User: A tryptophan sits on the β-sheet of my target, small ribosomal subunit protein bS6 from Katanobacteria, and I have a 65-residue minibinder aimed at that face.

Target: MKKYELMLIANIDLGEQGAKDFFVSVKDMIQKMEGAIVREDYWGKRKFAYEIKGKSEGFYSVLEVTLESASLADLKTKLNRTSGVVRYLITALAK

Starting binder: QSELERQALAYARDLYGSGKVAEAIVGPARDKNGNPMLRIYVIKPEDPDDVRLIDVPLDFRYRSQ

Computed backbone of the complex, before any changes:
């Protein structure tokens, strides 16, 4: 198990409740991979520095998670297939 | 985008090189004692998986070079 910080940016067209439902679905994915959610920090709606996929805003949430490093590729694959994700950033945390 | 993110971008570019940083995102964080801080997410132009984190004080300011 390693700790990761995961920033998720959801499509503005989902609306706030749709974005929150999407963030729940990502937490469920992580838990199904036998990971854990250590912390969640919902930032809400924020403007982008640049347009992304024709949008200038999105809903942001940041998760601290524990996950097997071998499962990280599977998480990325699942996120890449999810149409509601504008962007995600994952970085390993020091102990 | 906030002025804070523009300053964070300038700071990150000074640290890593102008061509090494495409974007900086700033959000809330806490230090080891639980005190509020800011976290800068430094994003590379060629590698979206190479995100660097810089934690700075809440009163962080930076004048670009």
């Amino acid at each position: 198990m390693k700790k990761y910080e995961l920033m998720l940016i959801a499509n503005i067209d989902l609306g706030e409740q749709g974005a929150k439902d999407f963030f729940v679905s990502v937490k469920d994915m992580i838990q199904k991979m036998e990971g854990a959610i250590v912390r969640e920090d919902y930032w809400g709606k924020r403007k982008f520095a640049y347009e992304i996929k024709g949008k200038s805003e999105g809903f942001y949430s940041v998760l601290e998670v524990t996950l097997e490093s071998a499962s990280l590729a599977d998480l990325k694959t699942k996120l890449n297939r999810t149409s509601g994700v504008v962007r995600y950033l994952i970085t390993a945390l020091a102990k | 985008q906030s002025e804070l993110e523009r300053q964070a971008l300038a700071y990150a570019r000074d640290l890593y090189g102008s061509g090494k940083v495409a974007e900086a995102i700033v959000g809330p964080a806490r230090d080891k004692n639980g005190n509020p801080m800011l976290r800068i997410y430094v994003i590379k132009p060629e590698d979206p998986d190479d995100v660097r984190l810089i934690d700075v004080p809440l009163d962080f300011r930076y004048r670009s070079q």

How do they meet?

Reply: The binder's Pro28 rests against that tryptophan, Trp43. Binder Tyr41, Ile43 and Leu53 cover target Met7, Leu89 and Thr91, while binder Glu23, Arg39 and Asp49 form salt bridges with target Arg87, Glu5 and Lys76, respectively. All structures and outcomes here are computed, and none has been checked by experiment.

User: What does methionine in place of the binder's Tyr41 do?

Reply: It is predicted to be strongly deleterious. The tyrosine, on the second strand, hydrogen-bonds to target Glu5 and lies against Glu5 and Met7. With methionine, no reliable binding arrangement emerges. A slim, flexible chain probably cannot replace the ring's broad surface.

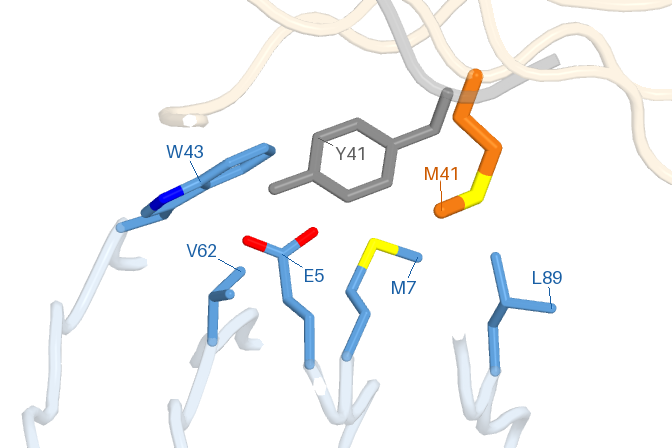
Methionine in place of Tyr41 near target Glu5, Met7 and Leu89, with the old side chain gray, the new one orange and target residues blue. Here and below, any dashes link polar atoms that lie close in one sampled model; the text counts only contacts that most of the models share.

User: And aspartate in place of the binder's Glu5?

Reply: The prediction is neutral. This first-helix glutamate has no consistent partner in the starting design. Aspartate forms a salt bridge with target Arg46, but that brings no overall gain, so glutamate stays.

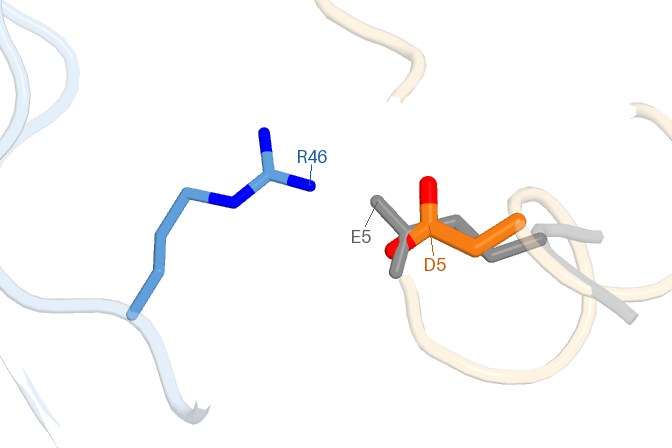
Aspartate in place of binder Glu5, with target Arg46.

User: How about alanine in place of the binder's Glu23?

Reply: That substitution is predicted to be deleterious. Alanine cannot make the salt bridge from the first strand to target Arg87, and the binder's placement becomes uncertain. The charge pair may help hold it in position.

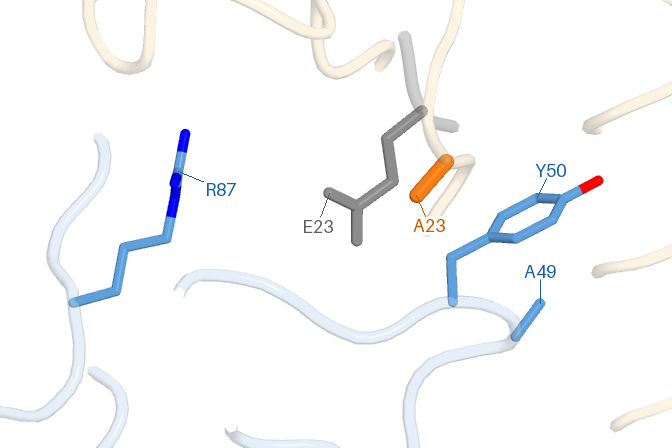
Alanine in place of Glu23, with target Tyr50 and Arg87.

User: What about glutamate in place of the binder's Val26?

Reply: A strongly deleterious effect is predicted. Valine has no persistent target contact, and the variant cannot be docked with confidence, so contacts do not explain it. Losing a β-branched residue, which suits a strand, may unsettle the binder's first strand.

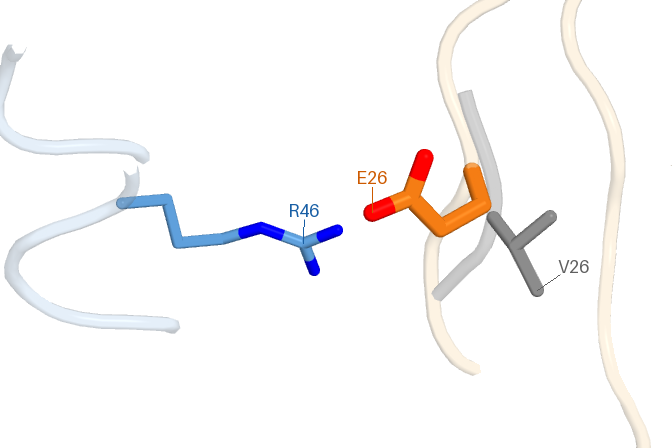
Glutamate in place of Val26, laid onto the earlier design's pose, with target Arg46.

User: How does phenylalanine in place of the binder's Pro28 fare?

Reply: It comes out neutral in the prediction. Proline sits against target Trp43, whereas the larger phenylalanine only grazes Trp43 and Asp41. The extra bulk apparently adds no useful packing, and proline is kept.

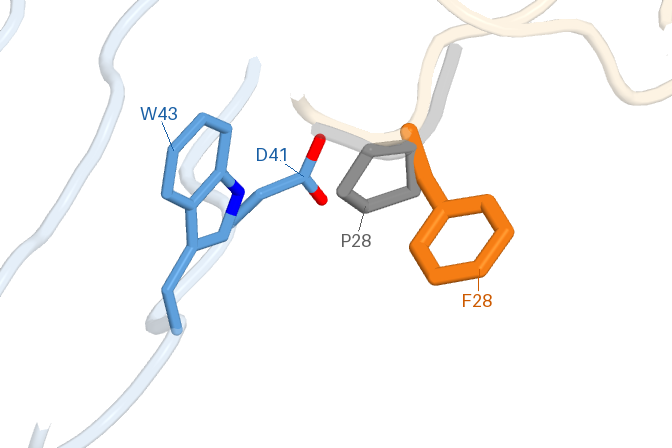
Phenylalanine in place of Pro28, with target Asp41 and Trp43.

User: And alanine in place of the binder's Gly27?

Reply: This is predicted to be deleterious. The first-strand glycine just brushes target Trp43, and adding a methyl group leaves no dependable model of the complex. Space may be tight, or the backbone may need glycine's flexibility.

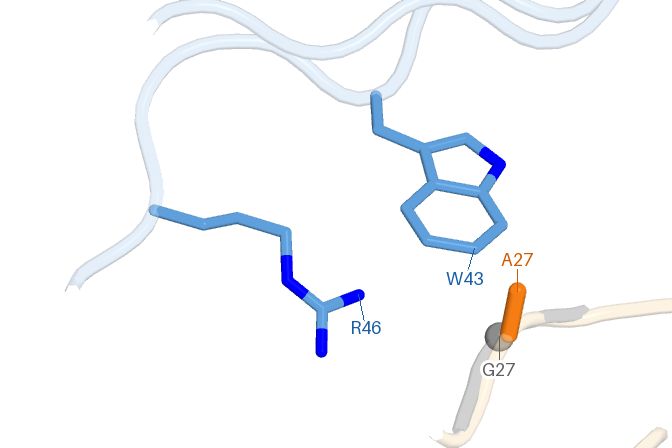
Alanine in place of Gly27, laid onto the earlier design's pose, with target Trp43 and Arg46.

User: What happens with serine in place of Gly27?

Reply: Serine is predicted to be strongly deleterious. Glycine's light contact with target Trp43 again gives way to an uncertain placement. Since a small polar side chain also suffers, the trouble seems to be having one at all.

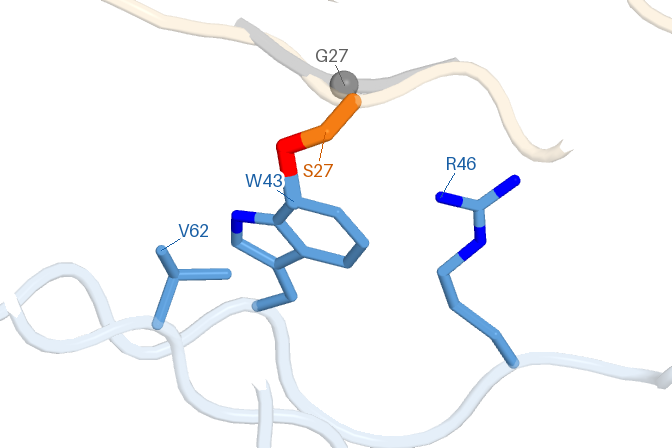
Serine in place of Gly27, with target Trp43, Arg46 and Val62.

User: What of glutamine in place of the binder's Arg39?

Reply: The predicted effect is deleterious. Arginine reaches from the second strand to pair with target Glu5. Glutamine is shorter and uncharged, and the complex is no longer modelled reliably, which suggests the salt bridge matters.

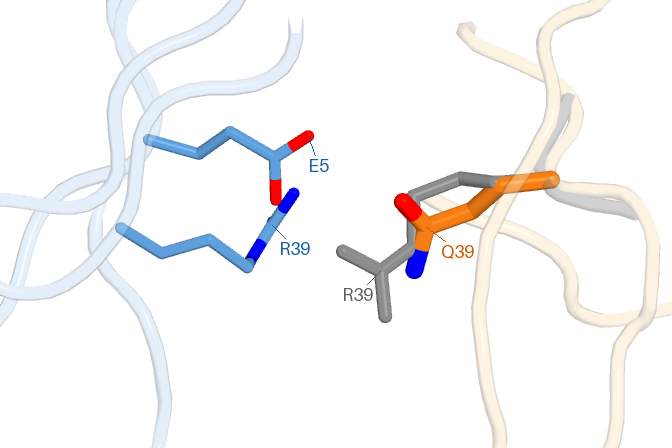
Glutamine in place of binder Arg39, with target Glu5 and Arg39.

User: And threonine in place of the binder's Val51?

Reply: That round is predicted to be neutral. Valine, on the third strand, lightly touches target Leu89 and Thr91. Threonine has a similar shape and shows a backbone-to-backbone hydrogen bond with target Ile90 and a backbone-mediated one with Thr91, while binder Asp49 gains packing against target Lys76. These bring no net advantage, so the starting design remains the running best.

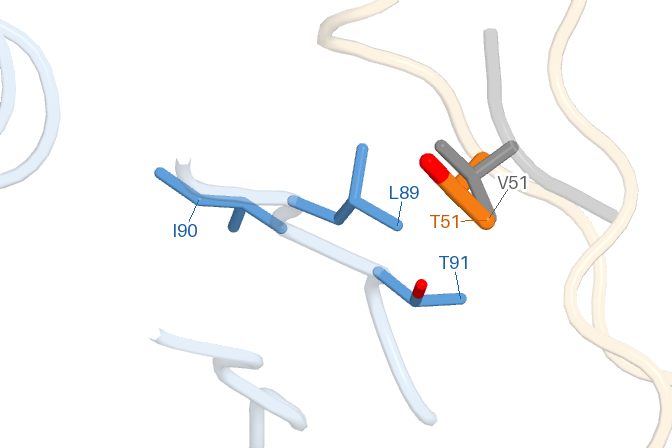
Threonine in place of Val51, with target Leu89, Ile90 and Thr91.

User: What does tryptophan in place of the binder's Tyr41 do?

Reply: It is predicted to be beneficial, and this variant becomes the running best. Tyrosine's hydrogen bond to target Glu5 disappears, but the larger ring keeps the packing against Glu5 and Met7 and extends it to Leu6, Val62 and Leu89. Binder Glu23 also gains a hydrogen bond to target Tyr50, and binder Val51 settles against target Thr91. Taken with the methionine result, this suggests that broad aromatic coverage of the largely hydrophobic patch counts for more than the hydroxyl.

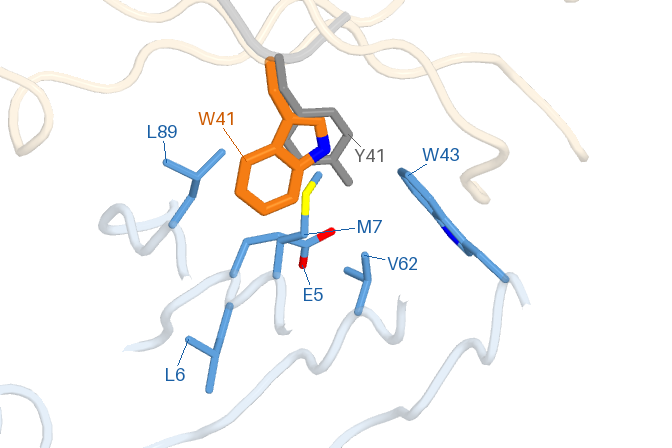
Tryptophan in place of Tyr41, with target Glu5, Leu6, Met7, Val62 and Leu89.

User: On that design, how about phenylalanine in place of the binder's Lys44?

Reply: The prediction is beneficial, so the running best now carries Phe44 with Trp41. Neither lysine nor phenylalanine makes lasting contact with the target from this second-strand position, leaving the gain unexplained by contacts. An effect on the binder's own fold is possible.

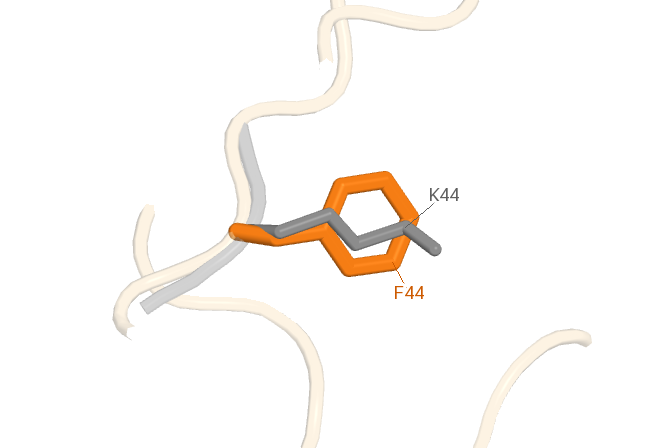
Phenylalanine in place of Lys44, with no target residue close enough to draw.

User: And glutamine in place of the binder's Glu5?

Reply: A neutral effect is predicted. In the running best, this glutamate now forms a salt bridge with target Arg46, which glutamine only skims. As with aspartate, the presence or absence of that bridge seems to matter little. Glutamate stays.

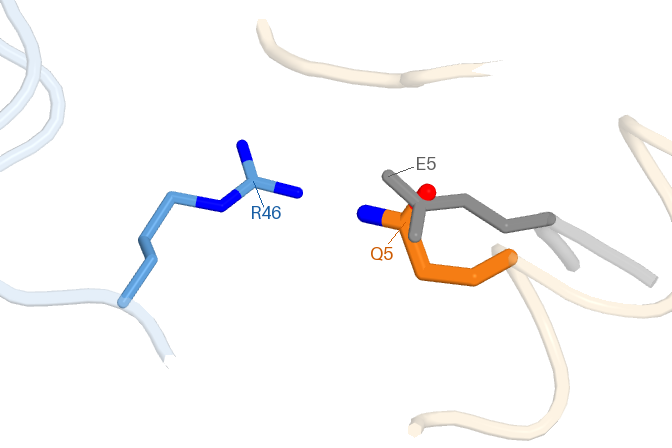
Glutamine in place of binder Glu5, with target Arg46.

User: What about lysine in place of the binder's Pro45?

Reply: This substitution is predicted to be beneficial, and Lys45 joins Trp41 and Phe44 in the running best. Neither residue engages the target consistently from this loop, so contacts offer no explanation. Removing proline's backbone constraint might let the loop relax.

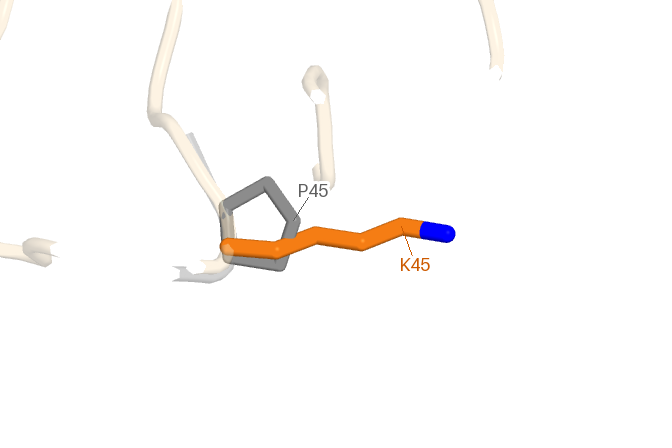
Lysine in place of Pro45, with no target residue near enough to show.

User: How does valine in place of the binder's Gly27 fare?

Reply: Valine is predicted to be strongly deleterious. Glycine here brushes target Trp43 and Arg46, while valine brushes Met7 and Arg46. Binder Trp41 loses its packing against target Val62, and binder Leu53 loses contact with target Glu5. The branched side chain may wedge the surfaces apart.

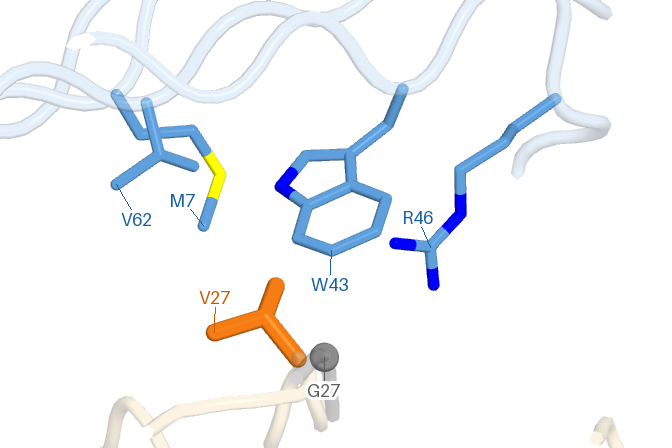
Valine in place of Gly27, with target Met7, Trp43 and Arg46.

User: And alanine in place of Gly27, this time on the current running best?

Reply: Here the predicted effect is strongly deleterious. Alanine presses against target Trp43 more fully than glycine, and binder Arg39 gains packing against target Glu5. Yet binder Trp41 again loses target Val62, suggesting that even a methyl group disturbs how the neighboring strand sits.

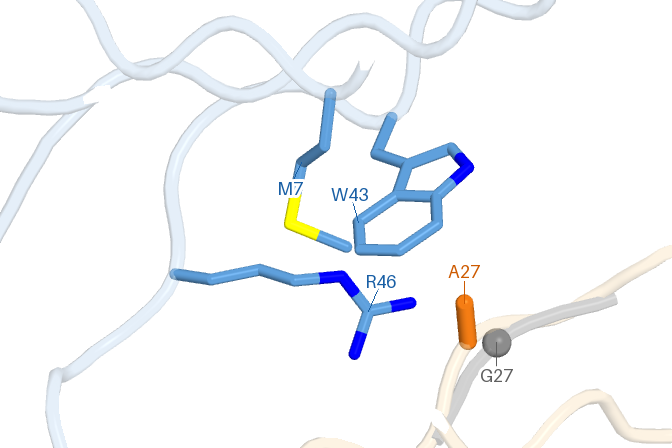
Alanine in place of Gly27, with target Met7, Trp43 and Arg46.

User: What does glutamine in place of the binder's Glu23 do?

Reply: It is predicted to be deleterious. Glutamate pairs with target Arg87 and both hydrogen-bonds to and lies against target Tyr50. Glutamine manages only a hydrogen bond to Arg87. Together with the alanine result, this points to a need for the negative charge.

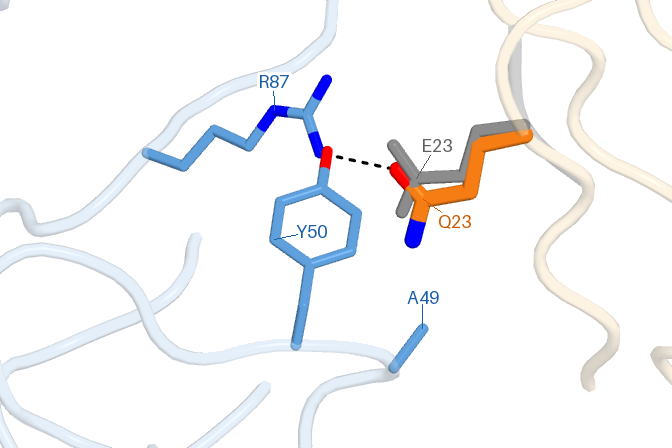
Glutamine in place of Glu23, with target Tyr50 and Arg87.

User: Which design is best overall, and what does this target want?

Reply: The best carries tryptophan in place of Tyr41, phenylalanine in place of Lys44 and lysine in place of Pro45. It is predicted to be far better than the start, with a confidently modelled interface.

Final binder: QSELERQALAYARDLYGSGKVAEAIVGPARDKNGNPMLRIWVIFKEDPDDVRLIDVPLDFRYRSQ

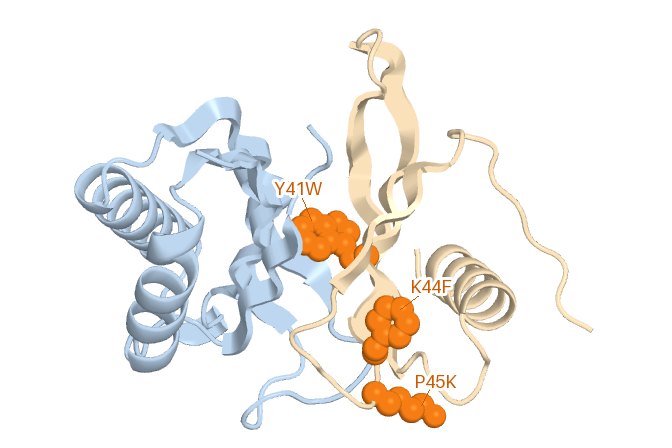
The whole final complex, with the target pale blue, the binder pale orange and the side chains that differ from the start as orange spheres.

The predictions favor a large aromatic residue at binder position 41, with tryptophan covering target Met7, Val62 and Leu89. Around it, binder Ile25, Ile43, Val51 and Leu53 supply nonpolar packing against target Met7, Leu89 and Thr91, though of these only position 51 is varied. They also favor two charged anchors, binder Glu23 for target Arg87 and Tyr50, and binder Arg39 for target Glu5.

Near target Trp43, the binder does best with glycine at 27 and valine at 26, which makes a backbone-mediated hydrogen bond with target Arg46 in the final model. Binder Phe44 and Lys45 appear to help indirectly, while positions 5, 28 and 51 tolerate the substitutions tried. The predictions argue against methionine at 41, glutamate at 26, neutralizing either anchor, or adding a side chain at 27, even one that makes new contacts.